User: How does this starting antibody Fv sit on its target, small ribosomal subunit protein bS6 from Chloroflexota?

Starting design: VH: QVQLVQSGAEVKKPGASVKVSCKAFGYTSTQRLIHWVRQAPGQGLEWVGWIIPAIGIPNYAQKFQGRVTMTRDTSISTAYMELSRLRSDDTAVYYCARLKRAKSAKEIWGQGTMVTVSS VL: DIQMTQSPSSVSASVGDRVTIACRASESVNNLLNWYQQRPGKAPQLLIYATSNLHSGVPSRFSGSGSGTDFTLTINSLQPEDFATYYCQQRYSPPFTFGGGTKLEIK

Target: MLIQPAPRIRPYELMVVLDPDLSPEQLDQTIERIKGVITSNGGQIQEVIPWGRRRFCYPIRKKMEGHYVLMRAEMPAPATASLERTLRITEEVLRHLLVRLDED

Co-folded model of the target and the binder:
Amino acid sequence: MLIQPAPRIRPYELMVVLDPDLSPEQLDQTIERIKGVITSNGGQIQEVIPWGRRRFCYPIRKKMEGHYVLMRAEMPAPATASLERTLRITEEVLRHLLVRLDED
Amino acid sequence: QVQLVQSGAEVKKPGASVKVSCKAFGYTSTQRLIHWVRQAPGQGLEWVGWIIPAIGIPNYAQKFQGRVTMTRDTSISTAYMELSRLRSDDTAVYYCARLKRAKSAKEIWGQGTMVTVSS
Amino acid sequence: DIQMTQSPSSVSASVGDRVTIACRASESVNNLLNWYQQRPGKAPQLLIYATSNLHSGVPSRFSGSGSGTDFTLTINSLQPEDFATYYCQQRYSPPFTFGGGTKLEIK
Repeated sequence: MLIQPAPRIRPYELMVVLDPDLSPEQLDQTIERIKGVITSNGGQIQEVIPWGRRRFCYPIRKKMEGHYVLMRAEMPAPATASLERTLRITEEVLRHLLVRLDED
Repeated sequence: QVQLVQSGAEVKKPGASVKVSCKAFGYTSTQRLIHWVRQAPGQGLEWVGWIIPAIGIPNYAQKFQGRVTMTRDTSISTAYMELSRLRSDDTAVYYCARLKRAKSAKEIWGQGTMVTVSS
Repeated sequence: DIQMTQSPSSVSASVGDRVTIACRASESVNNLLNWYQQRPGKAPQLLIYATSNLHSGVPSRFSGSGSGTDFTLTINSLQPEDFATYYCQQRYSPPFTFGGGTKLEIK
């Protein structure tokens, strides 16, 4: 049986666009939930940067704007699949973009 | 080698529009973020905006809202910036760039496109 | 928008001198502050990212420091190729604004 090496930790940037109708408490809870998905899958949060409310070029789920939040994290590559799945089913998340930062 | 090659210089009248292209050559991901930066003659650098791939929601500096549109055509690895209702103070060199976001990433700038707006 | 203020706007110095350039942000940008060098007729070139990290190929005579709102670029032992214009840029939140520039001229 071959022993696989541990997954390489890589830097990622996650942008999430959150429902503009969330209360400040709901916004914070949603951000903490997302951070928890990252950390529970072996990741480490480096930064959480609120970019604030910004208007869309077209409606997304009947909303015209959203809360933009940028997160920088280091995580093993397998954690990204779990994170992507969770974000797709999280009602508070209108859109997300996950980018690996050390791509050439 | 990855390179960003921009379209040629343009001369426009006030009120017209200009569309600058920025084509990526070499290996590059279509998910890379392209920034646009301009520089008026003898002046400093000014960030114009970027388009965030996969989300489709452009993000521009406030002074350009309503006059600038940034798009891309991933099939030909080309980004575009269109600026409308041109004024003489839009005269500048316009750069596209793929800005560094991590230690191992490279920073790549296009050669610049001079846009001159005069009567 | 986060306003970036550079000082001085220009400086005259001789080869071998040490020069410092300051950059102040109107609100905290954490450590997400880059420095660029631009020679006449050329695109800007990245020198330093995230306050103090030298970009690949940049000589060790360049260094950066600071945090939050106050940042400094230092050039030790100036060389002839260092006479150029220098810009800071915050990378914390869009719009990713630049400072006004500092022109470094030969004395």

Model: It lies across the target's strands and adjoining loops. With each chain numbered sequentially, heavy-chain Trp50 and light-chain Pro94 and Phe96 gather around target Trp51, while heavy-chain arginines pair with target Glu13 and Asp104. All structures and outcomes here come from comparing computed models, not from measurement.

User: What does heavy-chain R101G + light-chain Y92R do?

Model: Arg101 forms the salt bridge to target Glu13; Tyr92 rests on target Ile49, its backbone hydrogen-bonding to Trp51. Predicted affinity is far lower. No reliable pose emerges, so either mutation could be responsible.

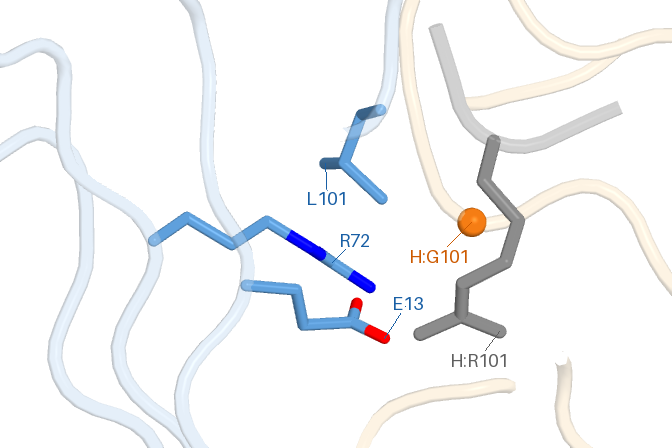
Heavy-chain R101G near target Glu13, Arg72 and Leu101, with the old side chain gray, the new orange and target residues blue. These views use one predicted model apiece and draw its polar contacts as dashes; the discussion ignores those that don't recur across predictions.

User: And heavy-chain S104R + light-chain L32V?

Model: Ser104 grazes target Asp102, and Leu32 brushes target Glu47, Ile49 and Arg72. This variant is expected to be a much weaker binder. Its placement is uncertain, and those faint contacts don't explain the drop.

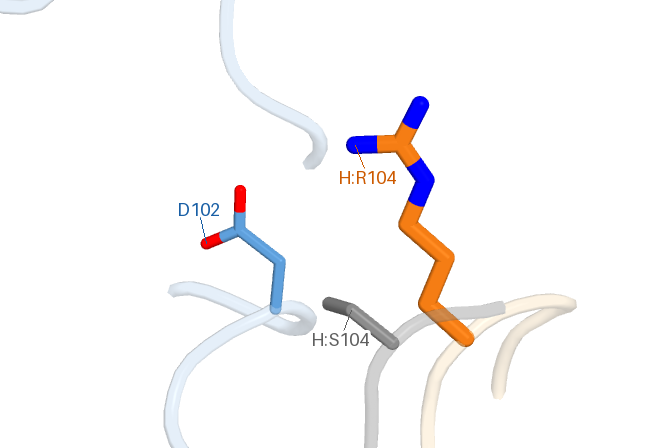
Heavy-chain S104R beside target Asp102.

User: What about heavy-chain Y27F + light-chain Y92D?

Model: Tyr27 lies against target Asp104, and Tyr92 against target Ile49. The pair is predicted to be severely damaging. There is no dependable pose, though aspartate would plausibly make a poor partner for a hydrophobic isoleucine.

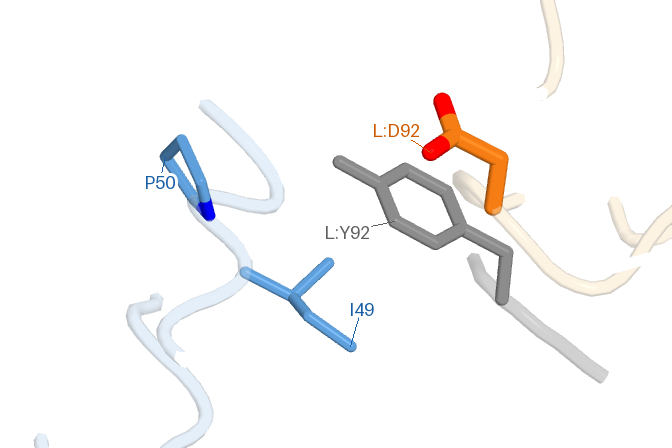
Light-chain Y92D with target Ile49 and Pro50.

User: How does heavy-chain I52L + light-chain F96W fare?

Model: Ile52 touches target Met15, and Phe96 touches target Trp51. Predicted affinity is much lower, with no convincing binding arrangement. Both mutations preserve hydrophobic character, so altered shape or bulk may be the problem.

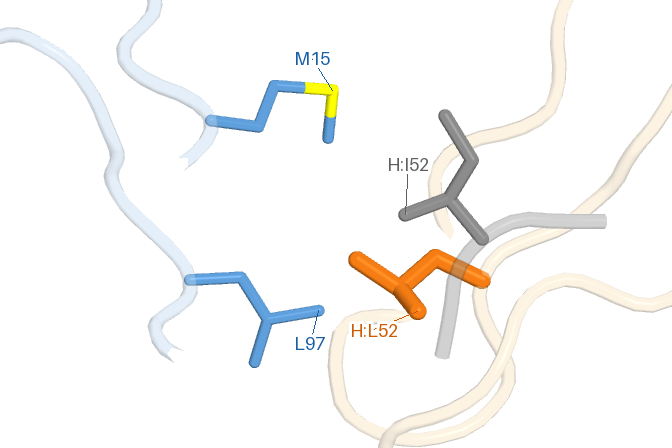
Heavy-chain I52L with target Met15 and Leu97.

User: And heavy-chain S104P + light-chain Y92I?

Model: Ser104 skims target Asp102, while Tyr92 meets target Ile49 and Trp51. A far weaker binder is expected, and its position is unresolved. Proline might distort the loop, or isoleucine might substitute poorly for a flat ring.

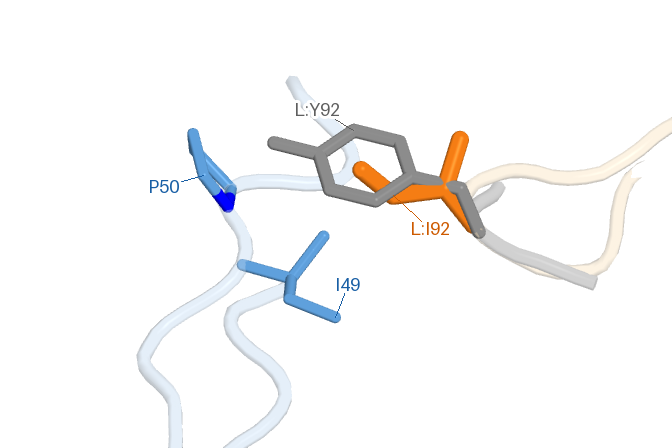
Light-chain Y92I near target Ile49 and Pro50, with the variant overlaid on the earlier pose.

User: What happens with heavy-chain K106R + light-chain N30S + L32N?

Model: Lys106 has no lasting target contact. Asn30 and Leu32 brush target Glu47, and Leu32 also grazes target Ile49 and Arg72. Predicted affinity is higher, so this variant replaces the start as the incumbent, the design that mutations build on.

Asn32 hydrogen-bonds to target Glu47 and Arg72, Arg106 forms a salt bridge with target Glu103, and Ser30 stays peripheral. An amide probably suits those charged neighbors better than leucine, though no mutation is isolated. The pose also shifts, bringing heavy-chain Leu33 onto target Val99 and taking light-chain Phe96 off target Trp51.

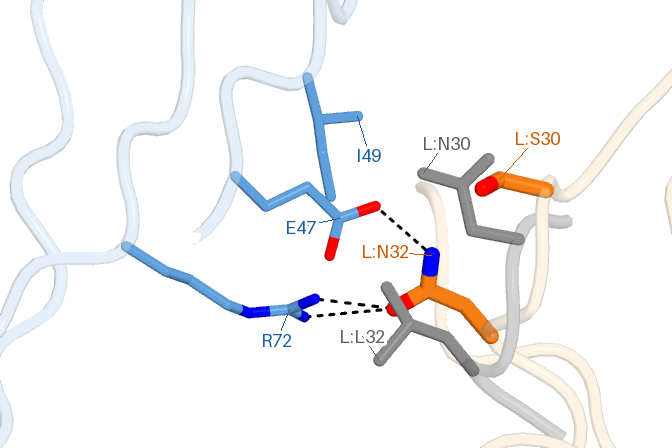
Light-chain L32N + N30S with target Glu47, Ile49 and Arg72.

User: What about heavy-chain L33M + I57N?

Model: Leu33 covers target Val99, and Ile57 leans on target Tyr68, also bonding to it through the backbone. Predicted affinity is lower than the incumbent's. Met33 only skims target Met15 and Leu97, while Asn57 meets target Phe56 instead. Lost hydrophobic packing is a likely cost.

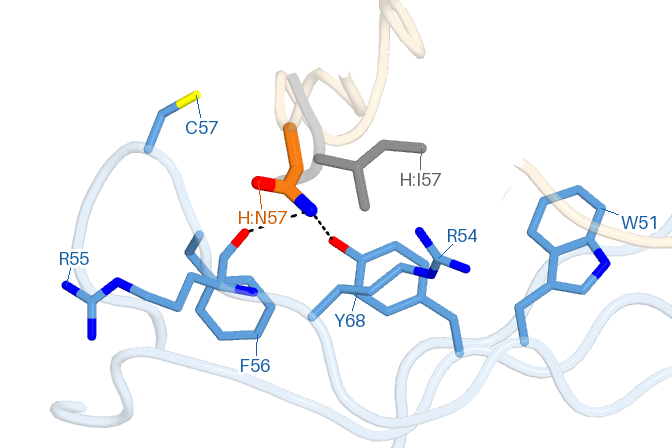
Heavy-chain I57N among target Trp51, Arg54, Arg55, Phe56, Cys57 and Tyr68.

User: And heavy-chain R32S + K100R + light-chain Y92R?

Model: Neither heavy-chain residue consistently touches the target; Tyr92 contacts target Ile49 and Trp51. The combination is predicted to be strongly damaging. Arg92 keeps both contacts and adds a salt bridge to target Glu47, but the antibody shifts. Heavy-chain Leu33 leaves target Val99, and hydrogen bonds to target Tyr68 and Cys57 disappear, which may outweigh the gain.

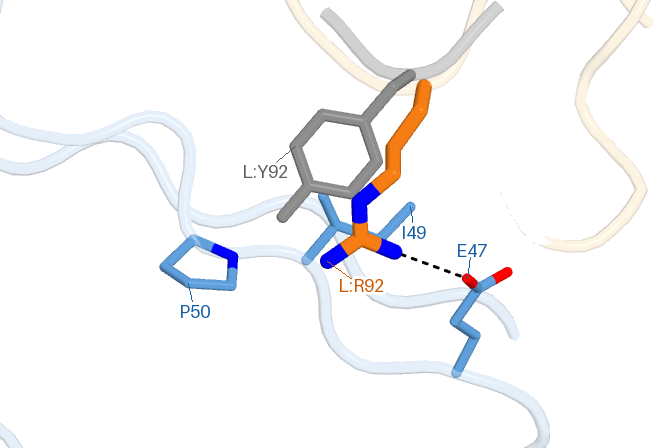
Light-chain Y92R with target Glu47, Ile49 and Pro50.

User: What does heavy-chain R101G + light-chain Y92R do in this incumbent?

Model: Here Arg101 pairs with target Glu13 and lies along Leu101, while Tyr92 still meets target Ile49 and Trp51. Again a far weaker binder is expected, with no trustworthy pose. The mutations carried forward apparently cannot compensate.

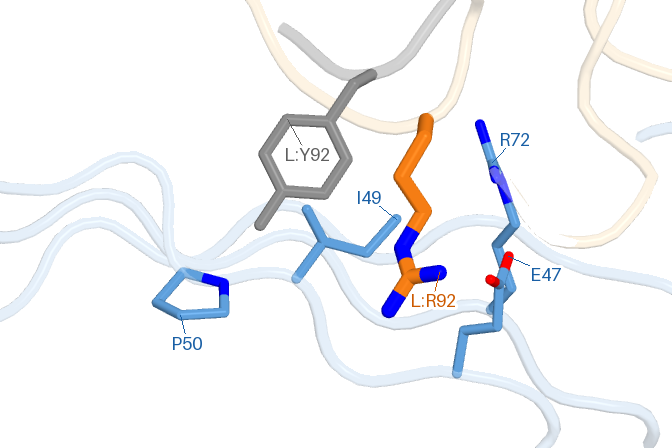
Light-chain Y92R with target Glu47, Ile49, Pro50 and Arg72.

User: How about heavy-chain K100R + light-chain R91Y?

Model: Lys100 makes no stable target contact, and Arg91 just reaches target Arg72. The pair is predicted to be advantageous, and this variant becomes the incumbent. Tyr91 packs against target Arg72 and hydrogen-bonds to it through the backbone, although heavy-chain Arg106 loses its salt bridge. Replacing a positive charge near another with an aromatic ring plausibly helps. Heavy-chain Arg100 has no steady contact either, but could contribute indirectly.

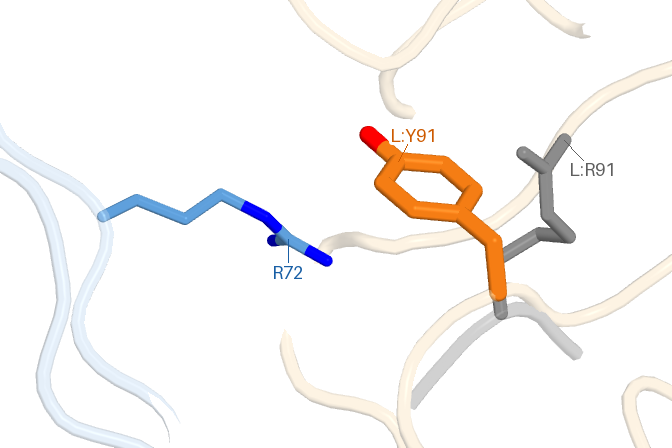
Light-chain R91Y beside target Arg72.

User: And heavy-chain A102T + light-chain Y92R?

Model: Ala102 nestles against target Pro11 and Leu101, and Tyr92 against target Ile49. Predicted affinity is far lower. Thr102 keeps only the Leu101 packing. Arg92 again pairs with target Glu47 as the pose moves and heavy-chain Leu33 leaves target Val99. That repetition suggests the salt bridge favors a poorer orientation.

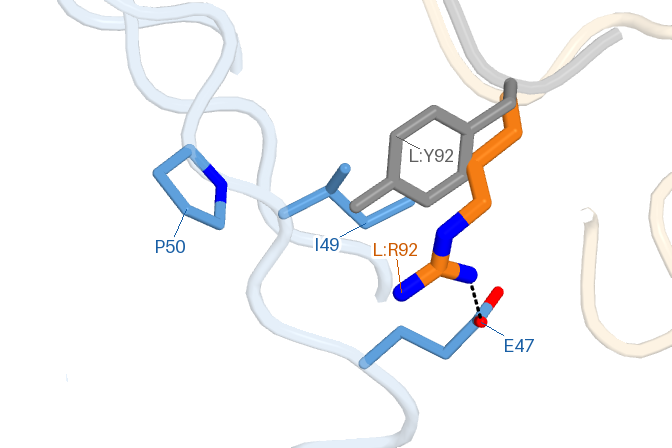
Light-chain Y92R near target Glu47, Ile49 and Pro50.

User: What comes of heavy-chain L33Y + A102T?

Model: Leu33 sits on target Val99, and Ala102 on target Pro11 and Leu101. This is expected to be a weaker binder. In a shifted pose, Tyr33 meets target Leu97 instead, and Thr102 lacks the Pro11 packing. The larger side chains may fit this surface less well.

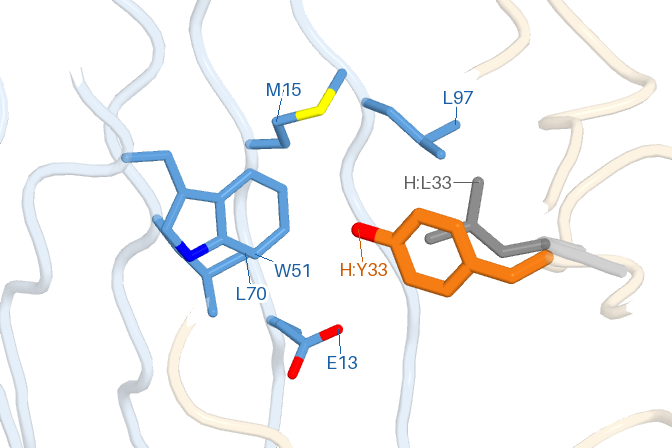
Heavy-chain L33Y with target Glu13, Met15, Trp51, Leu70 and Leu97, the old binder overlaid on the new pose.

User: What about heavy-chain G56V + S104N + R106Y?

Model: Gly56 makes backbone hydrogen bonds with target Cys57 and Tyr58, Ser104 grazes target Pro11 and Asp102, and Arg106 rests on target Glu103. The set is predicted to be highly damaging. The antibody moves, and Asn104 bonds to target Glu13, but Val56 scarcely reaches target Tyr58 and Tyr106 has no steady partner. Valine may prevent the close backbone approach that glycine allows, though its share is uncertain.

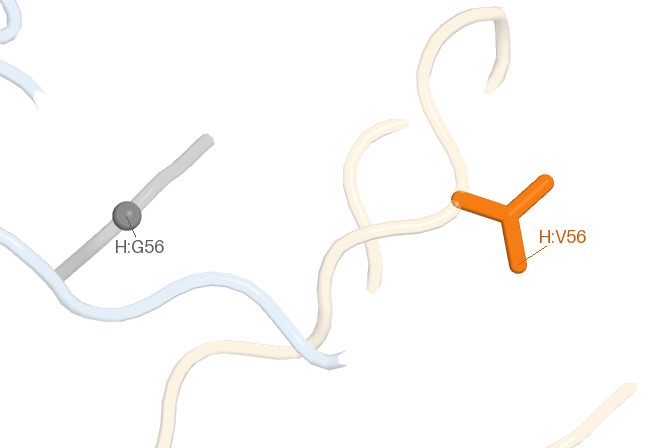
Heavy-chain G56V, with the old binder overlaid on the new pose and no target residue close enough to draw.

User: And heavy-chain L33I + I55G + A105S?

Model: Leu33 contacts target Val99, Ile55 fits among target Met15, Tyr68 and Leu97, and Ala105 brushes target Leu101 and Asp102. Predicted affinity is lower. Ile33 and Ser105 preserve their predecessors' contacts, whereas Gly55 disengages and neighboring Gly56 loses its hydrogen bonds. Removing the hydrophobic side chain at 55 seems the likeliest cause.

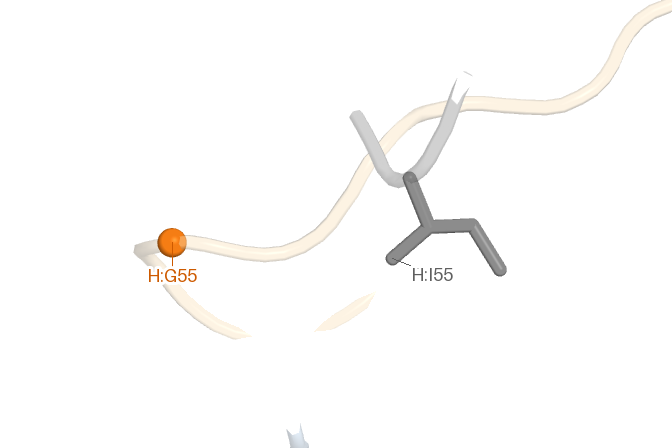
Heavy-chain I55G, with the old binder superimposed on the new pose and no target residue within drawing range.

User: How does heavy-chain I57M + A105R + light-chain N31K do?

Model: Ile57 lies against target Arg54 and Tyr68. Ala105 lightly touches target Leu101 and Asp102, as Asn31 does target Glu47. The mutations are predicted to be tolerated, with about the same affinity, so the incumbent stays. Met57 reaches target Phe56, Tyr68 and Arg95, Arg105 forms a salt bridge with target Asp102, and Lys31 makes no lasting contact. Losses as the pose shifts, including heavy-chain Leu33 on target Val99, may offset these gains.

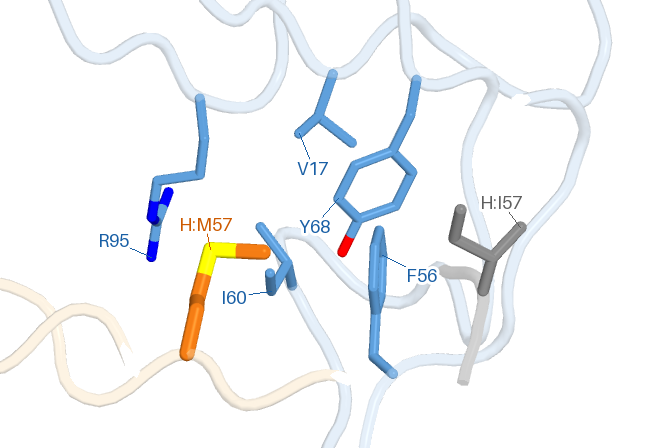
Heavy-chain I57M with target Val17, Phe56, Ile60, Tyr68 and Arg95, the old binder overlaid on the new pose.

User: Which design is best overall, and what does this target want?

Model: The best carries heavy-chain K100R + K106R and light-chain N30S + L32N + R91Y. Its predicted affinity is far higher than the start's, and its interface is confidently modelled.

Final design: VH: QVQLVQSGAEVKKPGASVKVSCKAFGYTSTQRLIHWVRQAPGQGLEWVGWIIPAIGIPNYAQKFQGRVTMTRDTSISTAYMELSRLRSDDTAVYYCARLRRAKSAREIWGQGTMVTVSS VL: DIQMTQSPSSVSASVGDRVTIACRASESVSNNLNWYQQRPGKAPQLLIYATSNLHSGVPSRFSGSGSGTDFTLTINSLQPEDFATYYCQQYYSPPFTFGGGTKLEIK

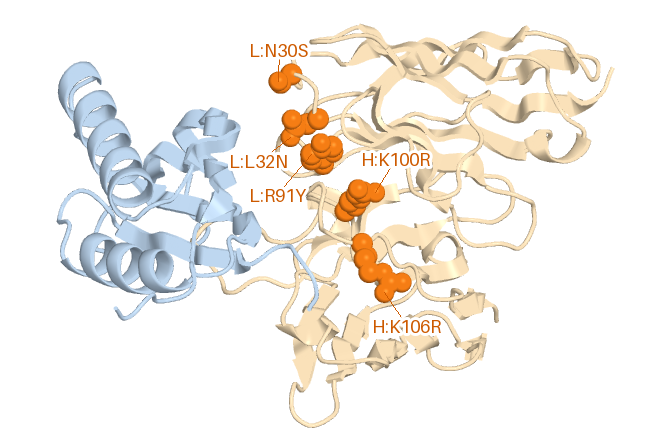
The whole final complex, target pale blue and binder pale orange, with side chains that differ from the start as orange spheres.

The predictions favor hydrophobic packing across the target's strands: heavy-chain Leu33 on target Val99, heavy-chain Trp50 on target Met15 and Trp51, and heavy-chain Ile52, Pro53 and Ile55 around target Leu97. They also favor small heavy-chain residues at 56 and 102, and a nonpolar one at 57.

For the target's charged residues, they favor heavy-chain Arg101 at target Glu13 and heavy-chain Arg32 and Arg98 at target Glu103. Target Arg72 appears to prefer neutral partners, light-chain Asn32 and Tyr91, with light-chain Tyr92 covering target Ile49.

Because the mutations come in groups, these preferences are inferences. They argue against replacing light-chain Tyr92, stripping heavy-chain Ile55 or Arg101, enlarging heavy-chain Gly56 or Ala102, and adding salt bridges at the expense of existing packing and backbone hydrogen bonds.